# Minibinder design review: a putative gypsy-type transposase domain

The target is a putative gypsy-type transposase domain-containing protein from Acereae.

Target sequence: MSGIPKSVELRAPLGCERADWDIPEWTCFYEYTLRLGFRFPVPELVCRLLKYFDLAPGQLMPNSWRILLSLTVLQETHNIRFGLGCVLHNYYLKEHVGDQGRYILTPRNFAKRLITDTTTNHRFWKDTYFFAKGPPIDGP

Starting binder sequence: SKEEAEEFLKNFADNFPDVLPTMMEVAKEADKKGEFTYKTLRKIAKKKLKNHQEMFDAYREFMAAQ

The predicted pose of the binder on its target:
């Protein structure tokens, strides 16, 4: 898998394992996040968001990851560092109506021209996942 | 102060009002190409945000002074 450092170990789920299981030392990621081109370790902004809300990576809907990728590109391309406060000033997390326990990063009302949903449909994105072990993804 | 710096960071989008709308245009272009990936977004963003470099330089200098 491209972009994975050697210190990060990957494995496929066992037949009995589910993406929402709490497996010590292992963190579940959907394959979708790799297809976007996120690298390990994941960006600090993503880690801080997940820790602040006490979320596993799989609890962010694909559009949330697309928004975070766009902000990451902006940070890295122009040497800018957004704080979590900047993100939360402009977005909030909204629980997905049909997918309890999963969240969409949603623009606040006054922030009409922020990065939002795109037209790409990611049906069946929950069918493909893997487990990763290694820093900094060992946190909450 | 730390709280003043955090308040400034919270208002980045308000202080640089064209930046996030431009990144939305970048995201839309990548999606239209069917290539919503880090590599494609980076390529388009460098082109579309080329003229914002002075604002980014000023922002970095402000952050370094904190």
């Amino acid at each position: 898998m491209s972009g994975i450092p050697k210190s990060v170990e990957l494995r496929a789920p066992l037949g009995c394992e589910r993406a929402d299981w709490d497996i010590p030392e292992w963190t579940c990621f959907y394959e979708y996040t790799l297809r976007l081109g996120f690298r390990f370790p994941v960006p600090e902004l993503v880690c801080r968001l997940l820790k602040y809300f006490d979320l596993a990576p799989g609890q962010l809907m694909p559009n949330s990851w697309r928004i975070l990728l766009s902000l990451t590109v902006l940070q890295e391309t122009h040497n800018i560092r957004f704080g979590l406060g900047c993100v939360l000033h402009n977005y909030y997390l909204k629980e997905h109506v049909g997918d309890q326990g999963r969240y969409i990063l949603t623009p606040r009302n006054f922030a009409k021209r922020l990065i939002t949903d795109t037209t790409t449909n990611h049906r069946f994105w929950k069918d493909t996942y893997f487990f990763a072990k290694g820093p900094p993804i060992d946190g909450p | 102060s730390k709280e003043e710096a955090e308040e400034f960071l919270k208002n980045f989008a308000d202080n640089f009002p064209d930046v996030l709308p431009t990144m939305m245009e970048v995201a839309k272009e990548a999606d239209k190409k069917g290539e919503f990936t880090y590599k494609t977004l980076r390529k388009i963003a460098k082109k579309k945000l080329k003229n914002h470099q002075e604002m980014f330089d000023a922002y970095r200098e402000f952050m370094a002074a904190q």

All structures and binding effects described here are predicted by computation, and none has been measured.

## The two helices and their connecting loop

The first design carries Y38F, at the start of the binder's second helix. The tyrosine lies against target G37, L69 and V73, hydrogen-bonds to E76, and shares a backbone hydrogen bond with L36. This variant is predicted to bind less favorably than the starting design, which remains the current lead. No reliable binding geometry emerges, but losing the hydroxyl that can bond to target E76 is a plausible cause.

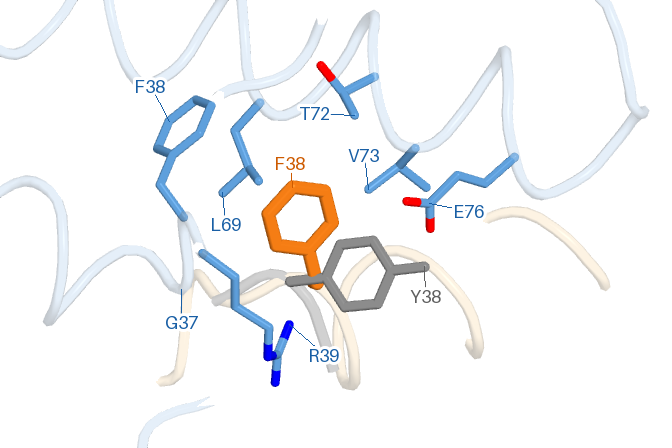
Y38F, with the old side chain in gray, the new one in orange and target residues, including G37, L69, V73 and E76, in blue. Only one of the repeated predictions is pictured each time, with dashes for its possible hydrogen bonds; only those that persist from model to model count as bonds in the text.

N11S/M23Y alters the first helix, where N11 hydrogen-bonds to target H89 and M23 rests against target S70, L74 and I115. The prediction is greatly weakened binding relative to the current lead. The binder's placement is uncertain. A rigid ring may not fit where flexible methionine does, though serine could also be too short to reach H89.

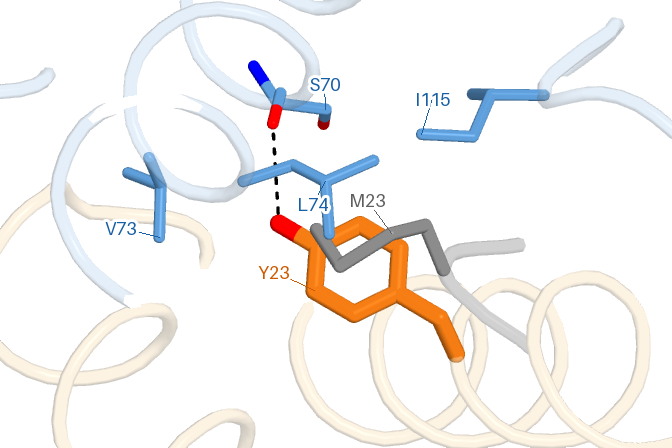
M23Y beside target S70, V73, L74 and I115.

T37N replaces a loop threonine that only grazes target R35, L36 and L69. With this replacement, the binder is predicted to outbind the current lead, so T37N is carried forward. The asparagine settles against target L36, and binder R60 gains a hydrogen bond to the backbone of target N79. An unbranched β-carbon may let the loop sit more comfortably.

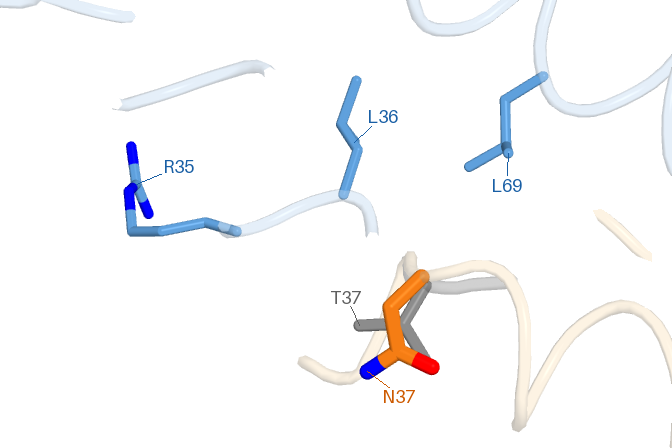
T37N beside target R35, L36 and L69.

S1G/A13M/M24E/D31E spans the N-terminus and first helix. Binder S1 has no lasting contact, while A13 brushes target N90 and L114. Binder M24 meets target I115 and T116, and D31 forms a salt bridge with target R66 and touches T118. Once these replacements are made, binding is expected to increase, and this design becomes the current lead.

M13 now reaches target F82, C86 and N90, E24 pairs with target R113, and E31 keeps the R66 bridge. Binder D14 gains a hydrogen bond to target H89 and a salt bridge to K112, and binder R42 meets target T77. Added nonpolar contact and charge pairing could both help, but no single replacement can take the credit.

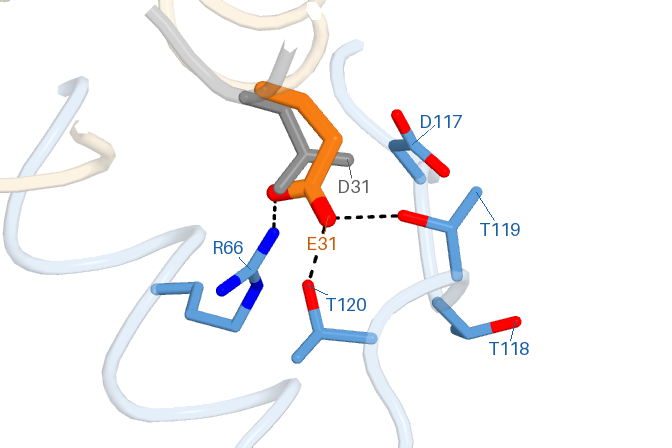
D31E beside target R66 and D117 through T120.

F36W enlarges a loop phenylalanine that leans on target R66 and L69. It is predicted to make a much looser binder than the current lead. The modelled complex is unreliable, so the cause is open, though the indole may be too bulky here.

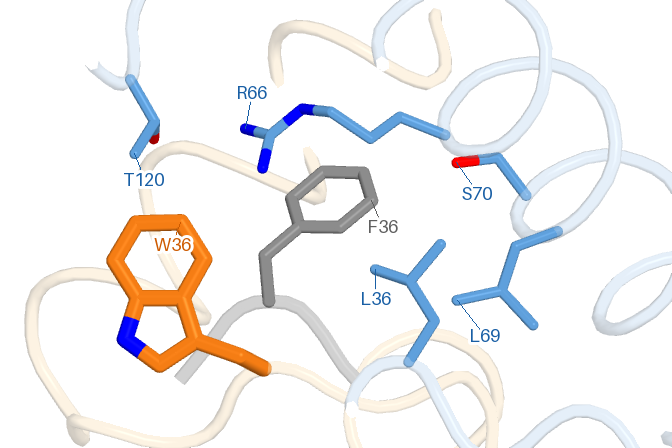
F36W overlaid on the earlier design's pose, near target L36, R66 and L69.

N37V changes the loop asparagine that contacts target L36. The variant is predicted to bind far less favorably than the current lead and finds no dependable position. Valine and threonine are both β-branched and both fare worse than asparagine, suggesting that branching strains this loop. Valine also lacks a polar group.

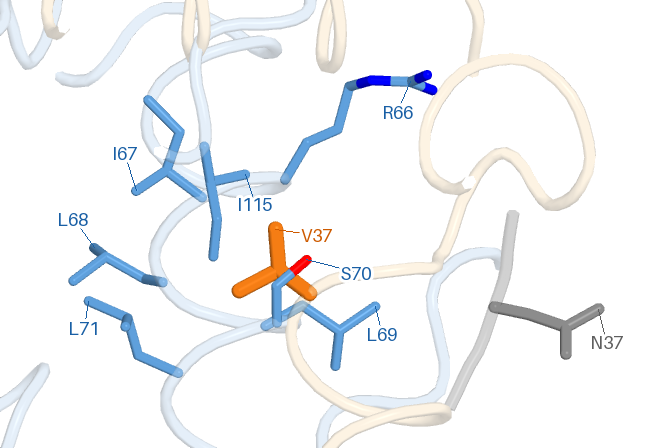
N37V overlaid on the earlier design's pose, with target R66 through L71 and I115.

## Along the helical faces

A27V/E31D changes two first-helix residues: A27 skims target S70 and I115, and E31 pairs with target R66. The computed verdict is weaker binding than the current lead. V27 touches I115 and D31 retains the salt bridge. Binder M13 trades target F82 for K112 and binder F36 gains target L36, but binder F12 and D14 lose target I80 and H89, respectively. The helix may shift unfavorably, through either replacement or both.

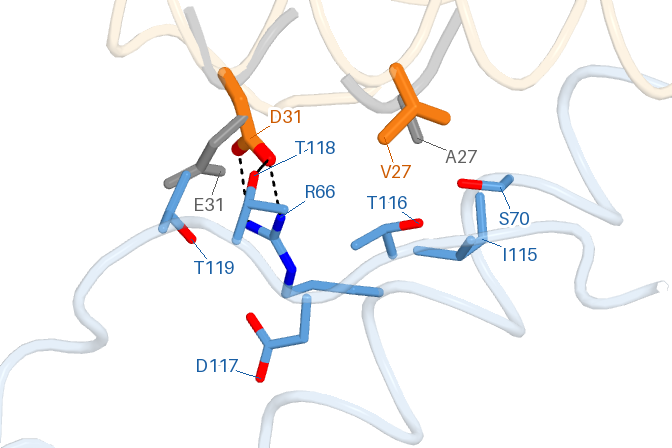
A27V/E31D beside target R66, S70, I115 and T118.

F12I/M13Q/F36E/R42L involves both helices and the loop. Binder F12 contacts target I80 and F82; M13 contacts target F82, C86 and N90; F36 contacts target R66 and L69; and R42 contacts target T77. With this set included, the binder is expected to fall far short of the current lead. Its new contacts cannot be trusted. Putting polar groups at binder positions 13 and 36 may sacrifice nonpolar packing, although the individual effects are inseparable.

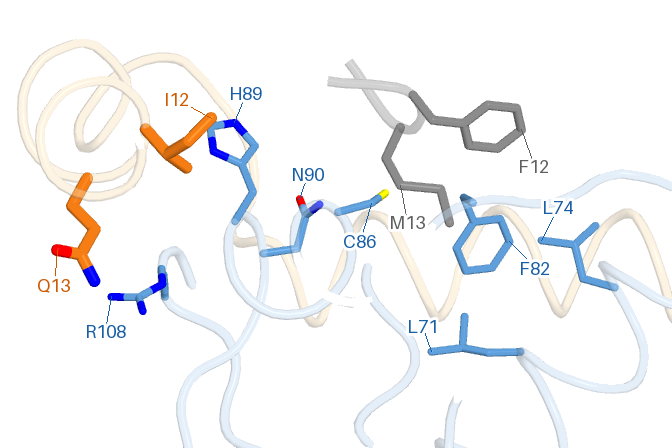
F12I/M13Q overlaid on the earlier design's pose, near target L74, F82, C86 and N90.

In D14H/A45T, the first-helix aspartate being replaced bonds to target H89 and K112, while the second-helix alanine scarcely reaches target V73 and H78. Binding is expected to drop sharply relative to the current lead. No clear arrangement is predicted. Losing the charge opposite K112 and crowding at binder position 45 are both possible explanations.

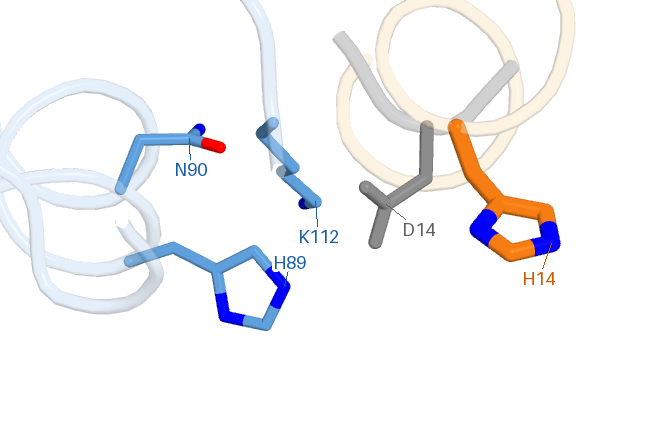
D14H overlaid on the earlier design's pose, near target H89, N90 and K112.

Y59W replaces a tyrosine late in the second helix that rests on target I80. It is expected to make the binder looser than the current lead. Tryptophan only grazes I80, binder N11 loses its hydrogen bond to target H89, and binder M13 leaves target N90. The larger ring appears to fit this surface less well.

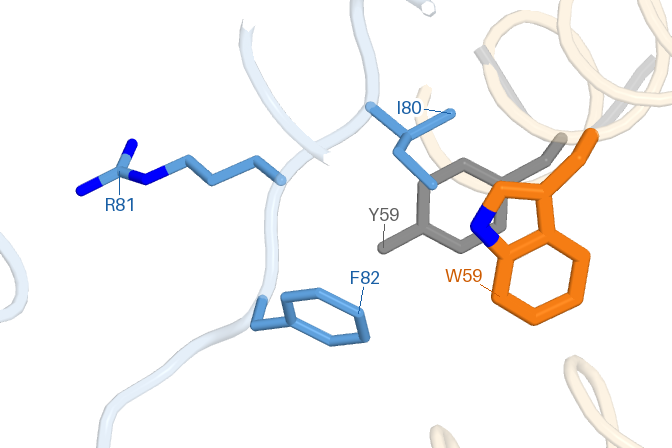
Y59W beside target I80, R81 and F82.

Y38F is next made in the current lead, whose tyrosine touches target G37, L69, V73 and E76 and hydrogen-bonds to E76 and the L36 backbone. In simulations of the complex, the variant's predicted binding is far less favorable. Phenylalanine keeps the ring contacts and backbone bond but loses the hydrogen bond to E76. Elsewhere, binder F36 gains target L36, while binder N11 and F12 lose target H89 and I80, respectively. Both Y38F designs point to the hydroxyl as valuable.

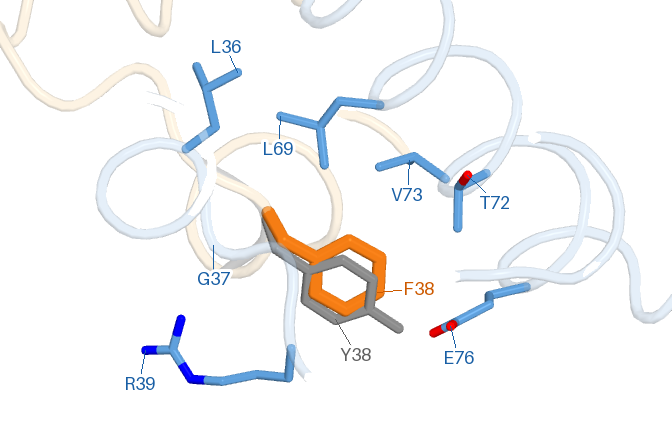
Y38F beside target L36, G37, L69, V73 and E76.

P21E/R42Y replaces a first-helix proline with no persistent target contact and a second-helix arginine that touches target T77. The prediction is improved binding, and this design becomes the current lead. E21 forms a salt bridge with target R113, and Y42 covers target E76 and T77. Binder F16 gains target L74 and F82, and M13 gains target H89, while binder N11 releases H89 and F12 releases target I80 and F82. The charge pair, the broad ring and the removal of a helical proline may each contribute.

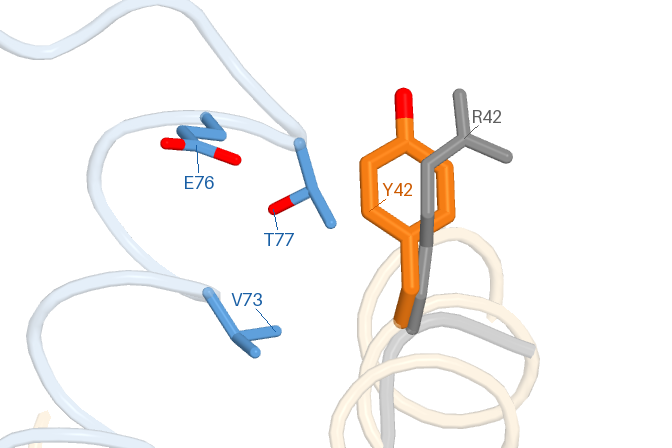
R42Y beside target V73, E76 and T77.

## The nonpolar center and its rim

E31Y/L41W changes the binder's salt-bridge partner for target R66 and a second-helix leucine seated on target L69 and V73. With both included, the binder is predicted to underperform the current lead by a wide margin. The bound geometry is unresolved. Tyrosine cannot supply the negative charge, and tryptophan may overfill the leucine's space.

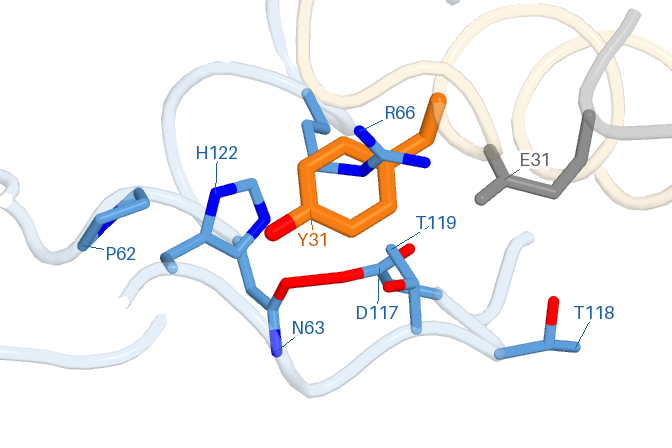
E31Y overlaid on the earlier design's pose, near target N63, R66 and T118.

A45L/R60L alters the second helix. A45 lightly touches target V73, T77 and H78, while R60 hydrogen-bonds to the backbone of target H78 and lies along N79 and I80. Once both leucines are present, binding is expected to fall well below that of the current lead. With no trustworthy placement, crowding at binder position 45 and loss of the arginine's hydrogen bond remain conjectures.

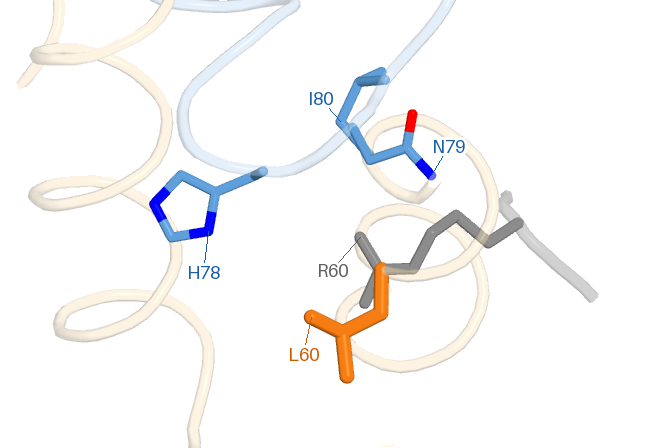
R60L overlaid on the earlier design's pose, near target H78, N79 and I80.

D18R/L20F/E31F/R60L spans both helices. Binder D18 brushes target R113, L20 meets target N90 and L114, E31 pairs with target R66, and R60 engages target H78 through I80. The combination is predicted to make a far looser binder than the current lead. The model cannot place it reliably. Lost polar bonds, extra bulk and a positive charge near R113 could all be responsible.

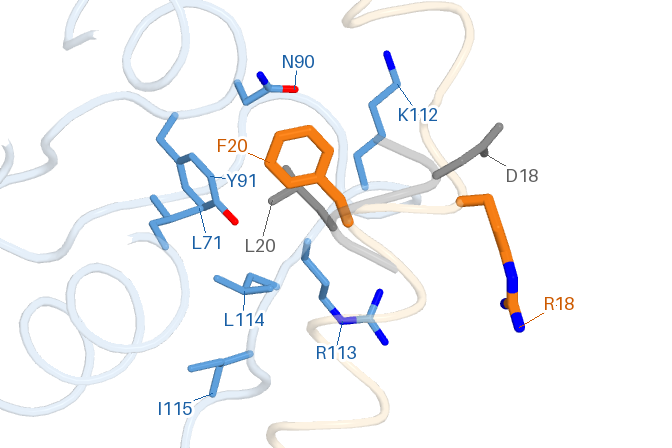
D18R/L20F beside target N90, K112, R113 and L114.

F36Y/Y59R changes the loop ring that contacts target L36, R66 and L69 and the second-helix ring that contacts target I80. This variant is modelled as binding much less favorably than the current lead, without a well-defined orientation. Both replacements add polarity against largely nonpolar partners, which may explain the loss.

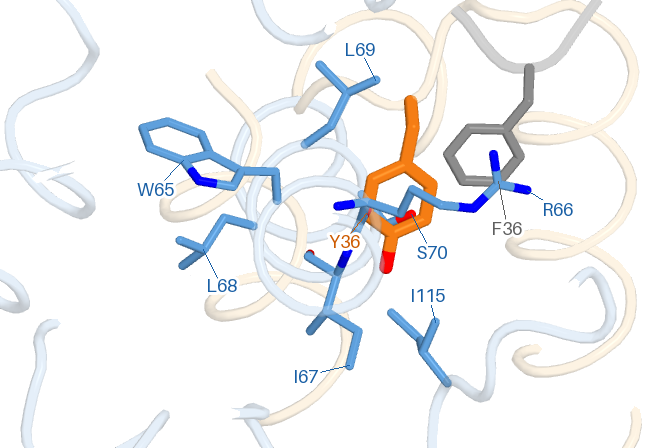
F36Y overlaid on the earlier design's pose, near target W65, R66, L69 and S70.

L41E/F56W replaces two second-helix residues: L41 against target L69 and V73, and F56 against target H78 and I80. Computed binding is greatly weakened relative to the current lead. The new contacts are uncertain. Burying a carboxylate against aliphatic side chains is probably costly, and the tryptophan may also fit poorly.

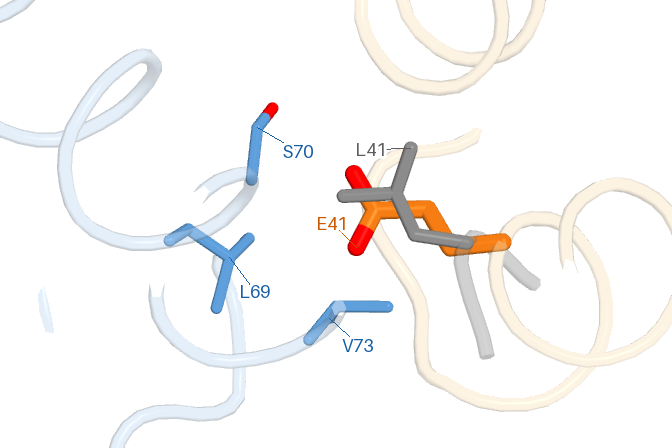
L41E overlaid on the earlier design's pose, near target L69, S70 and V73.

F16L replaces a first-helix ring that spans target L74, F82 and C86. With leucine here, the binder is predicted to underperform the current lead. L16 retains only F82. Binder L49 loses target L74 but gains a backbone hydrogen bond to H78, while binder F56 reaches target F82 and R60 bonds to the backbone of target N79. These gains apparently do not make up for the ring's wider coverage.

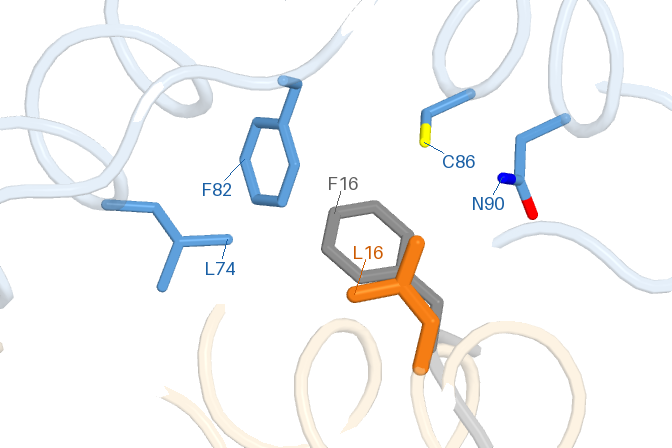
F16L beside target L74, F82, C86 and N90.

## The whole interface

The best design carries S1G/A13M/P21E/M24E/D31E/T37N/R42Y. It is predicted to bind far better than the starting design, and its interface is modelled with confidence.

Final binder sequence: GKEEAEEFLKNFMDNFPDVLETMEEVAKEAEKKGEFNYKTLYKIAKKKLKNHQEMFDAYREFMAAQ

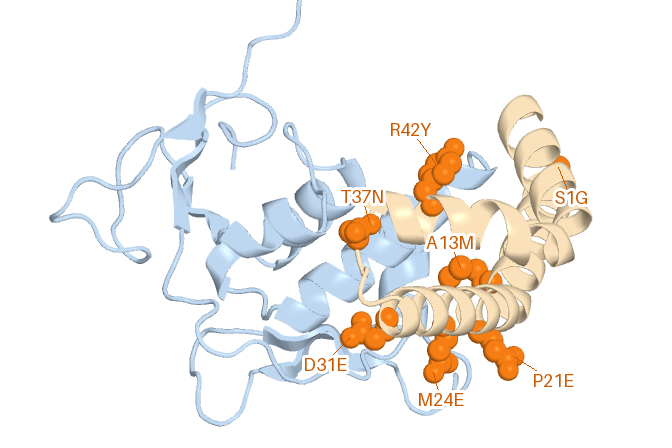
The final complex, with the target in pale blue, the binder in pale orange and side chains that differ from the start as orange spheres.

The predictions favor closely fitted nonpolar side chains along target L69, V73, L74, I80, F82 and C86. Binder M13, F16, V19, M23, F36, L41, L49 and F56 supply these, together with the rings of Y38 and Y59, while binder L20 covers target L114. Single replacements give the clearest guidance for the binder: phenylalanine at 16 and 36, asparagine at 37, tyrosine at 59, and tyrosine at 38 to hydrogen-bond with target E76.

Around this center, the predictions favor acidic binder residues at 21 and 31 facing target R113 and R66, tyrosine at 42 over target E76 and T77, and arginine at 60 bonding to the backbone of target H78. Binder E24 ends up against target L114 and I115, without its earlier salt bridge. These preferences rest on combined replacements and are less certain.

The predictions disfavor tryptophan at binder positions 36 and 59, β-branching at 37, leucine at 16 and removal of the hydroxyl at 38. More tentatively, they argue against added bulk at binder positions 23, 41 and 45, charged side chains at 36, 41 and 59, and giving up the acids at 14 and 31.